Substitutions in a minibinder against biotin--[acetyl-CoA-carboxylase] ligase

Target, the ligase from an unclassified Elusimicrobiota bacterium: MLKIIRLSKVDSTQNFAKKIADKANDNTVVISDIQTRGRGRFERTWSSQKGGLYFSIILKPRIKLNEIFILTYQMALAVLDSLSKYSEIKLKWPNDVIIKDKKQQKYRKICGILTESSIRRNKLNWVIIGVGIDINNTLPKSLRNIAISLKEIIKKDTSLELVFAKVIKNFNNYYNNYTYNKTIRKYKTNLAIPNENITFIYNNNKYIGKISKVRNDGGLELILPNQITKIFYSGNIILP

Starting binder, 79 residues: MEFEEFIKKADIIEGRAFIDSNGSIIMVLLLEGNPEKPDYPFVVKYGYLGESIIYFKDEKEAEKALEKLKKKYEKEAGE

Here is the predicted structure of the unmutated complex.
């Protein structure tokens, strides 16, 4: 049963969700207009940018610990489905949602997803998926090369409530109705896989190679220039 | 001993796992049972895929280490 907790201001929806997660029911959503990200005189971070969509969802699924990443994929697909009418949207492995900036003919990140889980006595206690979507906000100059808001693409404001309602509906359809295998197949069909070499960053190491595929276990298969195949389970792809 | 084999032979008392924006899986797990060093029955495994390990004879000391590491990685995995 969906429950929505609405806040005007919070340090982060993820932190708030963690405080209540043990007692909250499955499918409890925390949404805030503003996130401040806590404190410290050296950590004056950006206030949550006005016009962005910031929420966390608390889940209590009965899944194996090694299957938690499927929930992140389901949220990424839900965001993709909810924004697809506005422009061409793809997924960048592992869990970035990227949208085409038609002016520059390239993709930029529009959504960040953070997943955290708690484990207790060999069982999954809760999962919290934090989501930030750039809708009506203006991005700082330092981020404009890698990220974009929906407003910057369509040149007008979009209802945050409408987008939120679509994302939650689409996510719950995946969460309640999709198997592991159906999720992976849909994820793969929406991946950005260029034909040319990409730059890949993992543990401060830089690799240049060609994406062969994403495996059914979520791993990225990269073919290096010496024809050696390497498999990664995390890292940052830089698209050409 | 590989992580999956270790986990089969020990019990997870409590832990956190984080999947950050790059898909990195960071774990901080408190375990009871130590197939590698039975004289140290409590273990904290942490870092990427739980690669790092600290051994303890005393559960309370292991719990203190778990809490410090949880706070550290919450900051690093944060938005």
């Amino acid at each position: 049963m969906l429950k929505i907790i609405r806040l005007s201001k919070v340090d982060s929806t993820q932190n708030f969700a963690k405080k209540i997660a043990d007692k909250a029911n499955d499918n409890t959503v925390v949404i805030s207009d503003i996130q401040t990200r806590g404190r410290g005189r050296f950590e004056r971070t950006w206030s949550s940018q006005k016009g962005g969509l910031y929420f966390s969802i608390i889940l209590k699924p009965r899944i194996k610990l090694n299957e938690i990443f499927i929930l992140t994929y389901q949220m990424a697909l839900a965001v993709l489905d909810s924004l697809s009418k506005y422009s061409e949207i793809k997924l960048k492995w592992p869990n970035d949602v990227i949208i085409k900036d038609k002016k520059q003919q390239k993709y930029r990140k529009i959504c960040g997803i953070l997943t955290e889980s708690s484990i207790r006595r060999n069982k999954l206690n809760w999962v919290i998926i934090g989501v930030g979507i750039d809708i009506n906000n203006t991005l700082p100059k330092s981020l404009r090369n890698i990220a974009i808001s929906l407003k910057e693409i369509i040149k007008k404001d979009t209802s945050l409530e409408l987008v939120f309602a679509k994302v939650i509906k689409n996510f719950n359809n995946y969460y309640n109705n999709y198997t592991y295998n159906k999720t992976i197949r849909k994820y793969k069909t929406n991946l950005a896989i260029p034909n040319e070499n990409i730059t890949f960053i993992y543990n401060n190491n830089k690799y240049i190679g060609k994406i062969s595929k994403v495996r059914n276990d979520g791993g990225l298969e990269l073919i290096l220039p010496n024809q050696i195949t390497k498999i990664f389970y995390s890292g940052n792809i830089i698209l050409p | 001993m590989e992580f999956e084999e270790f986990i089969k032979k020990a019990d997870i008392i409590e832990g956190r796992a984080f999947i950050d924006s790059n898909g990195s899986i960071i774990m901080v797990l408190l375990l009871e049972g130590n197939p590698e060093k039975p004289d140290y029955p409590f273990v904290v495994k942490y870092g990427y895929l739980g690669e790092s390990i600290i051994y303890f004879k005393d559960e309370k000391e292991a719990e203190k280490a778990l809490e410090k590491l949880k706070k550290k990685y919450e900051k690093e995995a944060g938005e």

The site centers on the target strand and loop running from T115 to N122. The binder's first strand pairs with this stretch through backbone hydrogen bonds. Along it, binder I12 rests on target I119, binder R16 forms a salt bridge with target E116, and binder I19 lies against target F69.

All structures and binding outcomes here come from computation, not experiment. Each variant is built on and compared with the template, the best design up to that point.

Variant 1. S24N replaces a second-strand serine that grazes target S234, and G78Y replaces a second-helix glycine with no stable contact. Relative to the starting binder, the pair is predicted to bind better, and it becomes the template. N24 remains peripheral, while Y78 settles against target Q14, R39 and L114 and hydrogen-bonds to target E116. The ring plausibly fills unused surface, though neither substitution is tested alone.

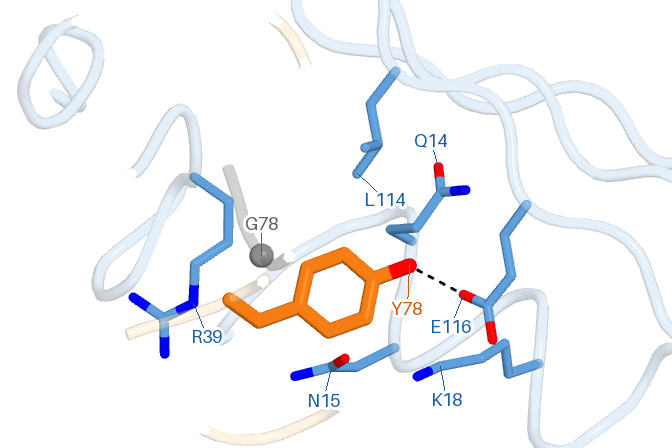
G78Y, with the old residue in gray, the new one in orange, and target residues including Q14, R39, L114 and E116 in blue. Here and below, any dashes link polar atoms that lie close in one sampled model; a bond that most other predictions lack is treated as absent in the text.

Variant 2. L30E and E76L alter second-strand and second-helix residues that have no lasting target contact. Predicted affinity falls sharply. The binder shifts, L76 only brushes target N236, and binder R16 loses its salt bridge. A charge at position 30 may disturb the binder's own packing, but the contacts do not establish a cause.

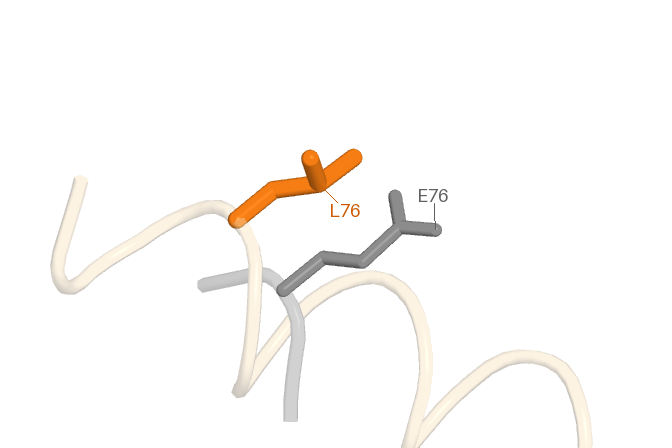
E76L, with the old binder overlaid on the new pose and no target residue near enough to draw.

Variant 3. R16K changes the arginine that pairs with target E116 and lies on target S118 and W126; E76D shortens a side chain with no stable contact. Together they render the binder less sticky in the model. K16 keeps the salt bridge but loses the packing, suggesting that arginine's broad, flat guanidinium group supplies more than charge.

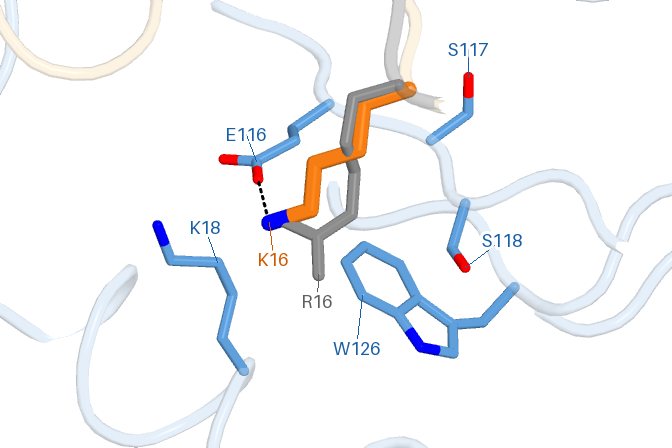
R16K beside target K18, E116, S118 and W126.

Variant 4. E74D shortens an acid near target E116, and Y78W enlarges the ring lying on target Q14, R39 and L114. Calculations indicate that the pair is roughly neutral toward complex formation, so the template stays. W78 trades the tyrosine's contacts for target R37, while D74 forms a salt bridge with target K18. Gains and losses may cancel.

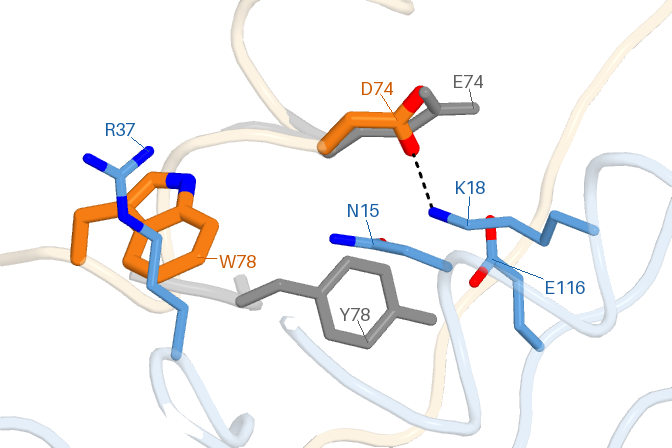
Y78W and E74D near target N15, K18, R37 and E116, with the old binder overlaid on the new pose.

Variant 5. D11Q changes a hydrogen-bond partner of target N122, and E51D shortens a loop residue that skims target N203. Predicted binding is about the same as the template's, and neither is kept. Q11 preserves the hydrogen bond, which apparently needs no charge, and D51 has no stable contact.

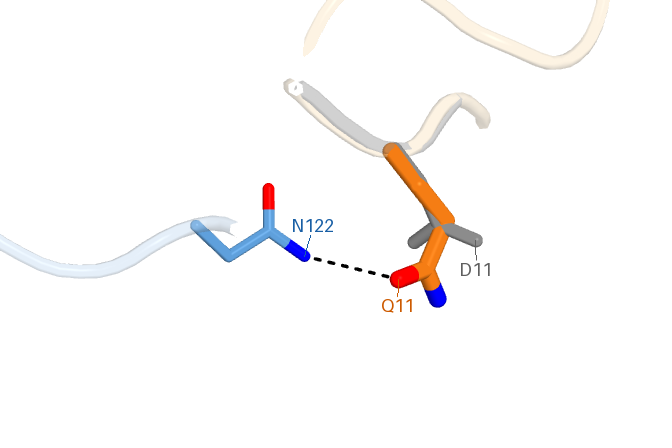
D11Q beside target N122.

Variant 6. I12M replaces the isoleucine against target I119 and N122, and L49F replaces a loop leucine against target Y202. Modelled affinity falls. Both keep their partners, and M12 also reaches target L65, but binder G23 and I25 lose backbone hydrogen bonds to the target's S234–G235 loop. The longer or bulkier side chains may ease the binder away from that loop.

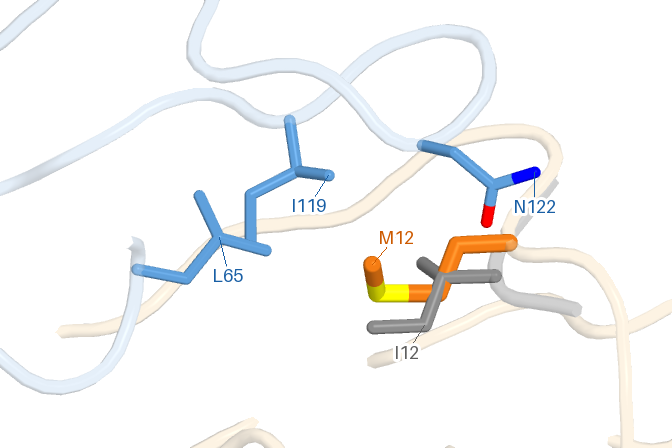
I12M among target L65, I119 and N122.

Variant 7. G15S adds a side chain where the binder backbone pairs with target I119, and E79K reverses a terminal charge that pairs with target R37. The modelled binder becomes far less sticky. S15 presses on target I119, K79 makes only glancing contacts, and binder I12 and I19 lose their packing against target I119 and F69, respectively. Crowding at position 15 could explain this, though it is not isolated.

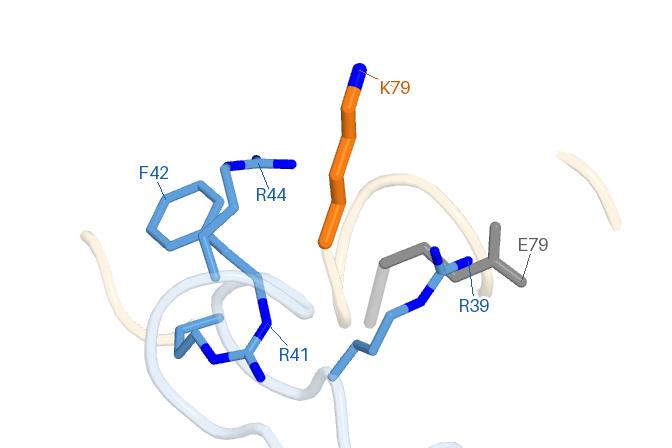
E79K near target R39, R41, F42 and R44, with the old binder overlaid on the new pose.

Variant 8. D20A removes a carboxylate from a first-strand residue that makes a backbone hydrogen bond with target N95. Calculations indicate that this favors complex formation, and A20 joins the template. The bond survives, binder E74 gains a salt bridge with target R39, and binder Y78 gains a backbone bond with target G40. Alanine may avoid the cost of partly burying an unpaired charge.

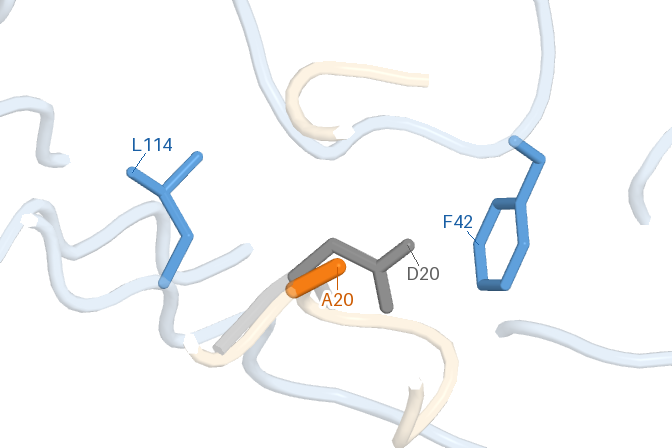
D20A near target F42 and L114.

Variant 9. I12A trims the side chain on target I119 and N122, while I19Q puts an amide in place of the one on target F69 and T115. Relative to the template, predicted binding is much worse. Both keep their backbone bonds, but A12 no longer reaches target I119. Q19 still meets target F69 and hydrogen-bonds to target T72, which probably cannot repay the lost hydrophobic contact.

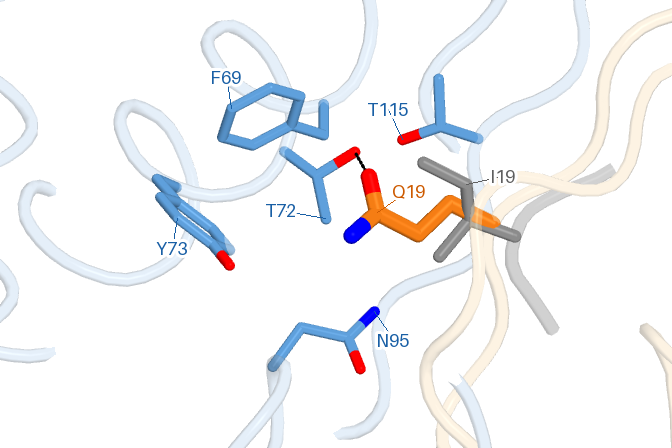
I19Q among target F69, T72, Y73, N95 and T115.

Variant 10. R16E reverses the charge of the residue engaging target E116, S118 and W126. Computed affinity drops steeply. E16 loses all those interactions and merely grazes target S117. This single substitution shows the position's importance, likely because lost packing is compounded by repulsion from target E116.

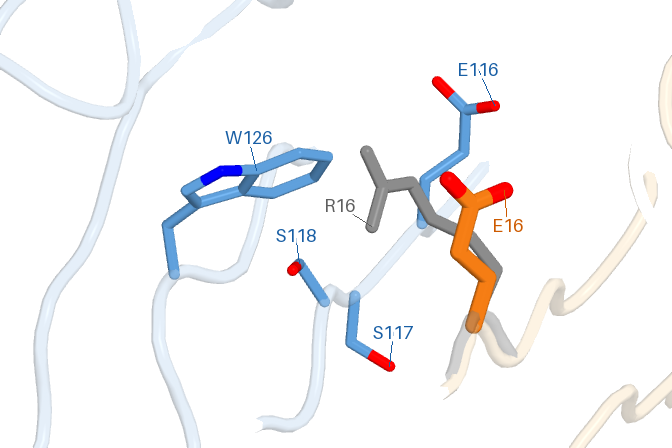
R16E beside target E116, S117, S118 and W126.

Variant 11. E79D shortens the terminal residue, which now only brushes target R41 and R44. The binder is predicted to be about as sticky as before, and the template stands. D79 lightly touches target G40 and R41, consistent with a loosely held chain end.

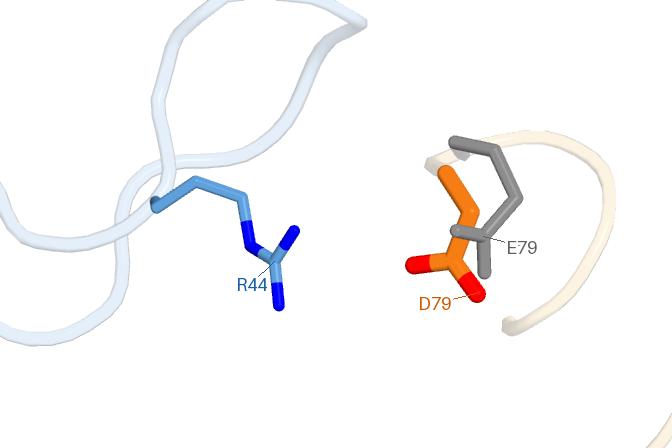
E79D near target R44.

Variant 12. Y55H changes a fourth-strand residue without stable target contact, and E79K reverses the charge near target R41 and R44. Calculations indicate that the pair favors complex formation, and both are carried forward. H55 stays off the interface and K79 just reaches target E43. Binder Y78 gains a hydrogen bond to target K18, while binder E74 loses its bridge to target R39. These contacts do not clearly explain the gain, but the tolerance of K79 here casts suspicion on G15S in variant 7.

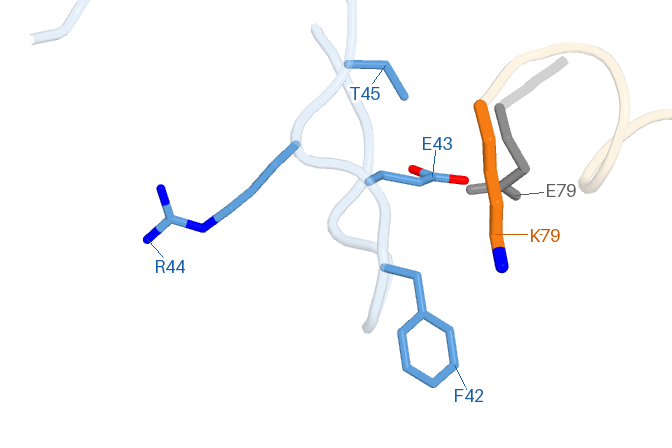
E79K near target F42, E43, R44 and T45.

Variant 13. F18W enlarges the ring on target E116, and S21F replaces a loop serine that makes a backbone hydrogen bond with target K109. Predicted affinity rises, and both enter the template. W18 keeps the packing and adds a hydrogen bond to target E116, as an indole NH can. F21 nestles against target R39, G40, G112, I113 and L114, where the glycines plausibly leave room for a ring. Either substitution, or both, may be responsible.

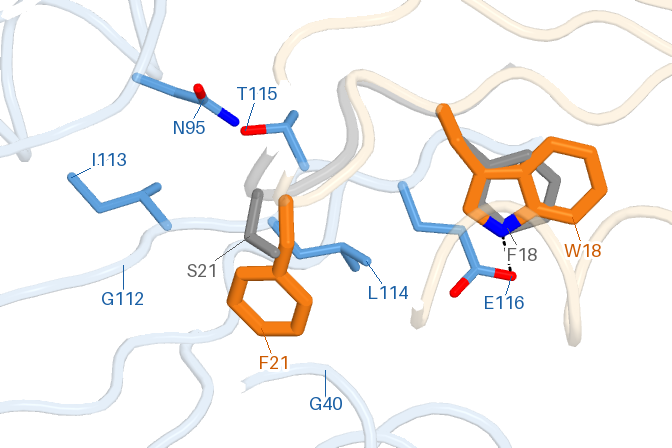
S21F and F18W with target residues including G40, G112, I113, L114 and E116.

Variant 14. I12V shortens the side chain on target I119 and N122, and R16P replaces the arginine on target E116, S118 and W126. The binder comes out far less sticky in the model. V12 and P16 retain only glancing contacts, and the backbone bonds at position 12 disappear. Proline fits strands poorly, so it probably distorts the pairing as well as removing the salt bridge.

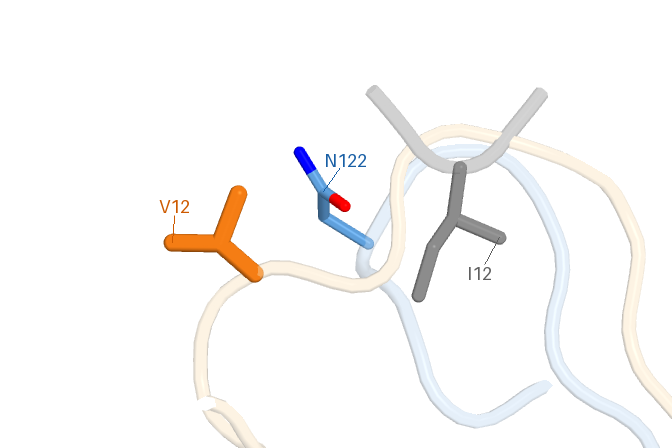
I12V near target N122, with the old binder overlaid on the new pose.

Variant 15. G23E replaces a second-strand glycine whose backbone bonds to that of target G235. Calculations indicate that it strongly disfavors complex formation. E23 hydrogen-bonds to target S234 instead, and binder F21 loses contact with target G40 and G112. There seems to be too little room for glutamate without displacing the neighboring binder loop.

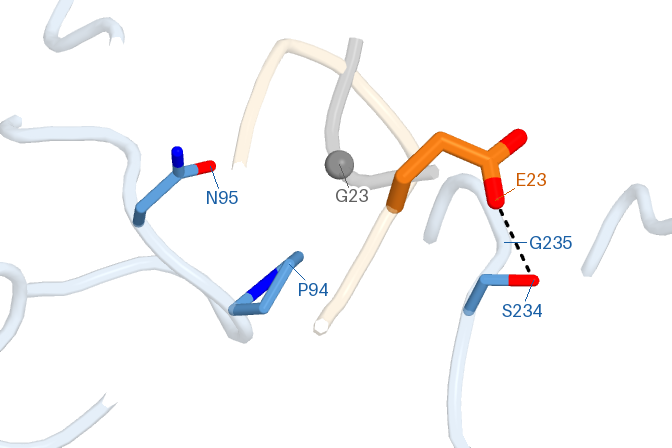
G23E among target P94, N95, S234 and G235.

Variant 16. I12L changes the branching of the side chain on target I119 and N122. Y78W replaces the tyrosine that lies on target Q14, R39 and L114 and bonds to target K18 and G40. Relative to the template, the pair is predicted to bind much worse. The binder cannot be placed reliably, so no contacts can be read. Y78W is tolerated in variant 4, which hints at I12L, but the surrounding sequence differs there.

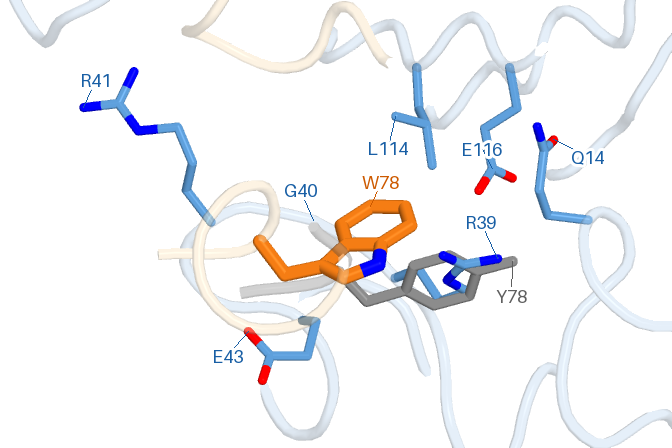
Y78W with target residues including Q14, R39, G40, L114 and E116.

The best design is variant 13, which carries F18W, D20A, S21F, S24N, Y55H, G78Y and E79K. It is predicted to bind far better than the starting binder, with a confidently modelled interface.

Final binder: MEFEEFIKKADIIEGRAWIAFNGNIIMVLLLEGNPEKPDYPFVVKYGYLGESIIHFKDEKEAEKALEKLKKKYEKEAYK

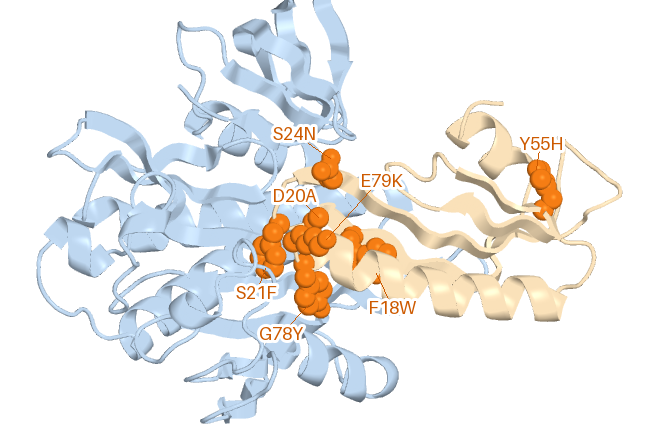
The final complex, with the target in pale blue, the binder in pale orange, and side chains that differ from the start as orange spheres.

The predictions favor a binder whose first strand pairs with target T115 to N122 and backs that pairing with well-fitted side chains. Binder position 16 is best served by arginine, which offers charge to target E116 and packing to target S118 and W126. Isoleucines at binder positions 12 and 19 cover target I119 and F69. Every variant replacing either fares worse, although each also carries another substitution.

Around this core, the predictions favor alanine at binder position 20 and, from paired substitutions, aromatic side chains: tryptophan at 18 against target E116, phenylalanine at 21 against target G112 to L114, and tyrosine at 78 against target Q14, R39 and L114. Binder G23, N24 and I25 hold the target's S234–G235 loop through hydrogen bonds, while binder positions 11, 51 and 79 tolerate some change.

The clearest things to avoid are glutamate at binder positions 16 and 23. Paired substitutions also argue against proline at 16, a side chain at 15, a polar residue at 19 and a charge at 30.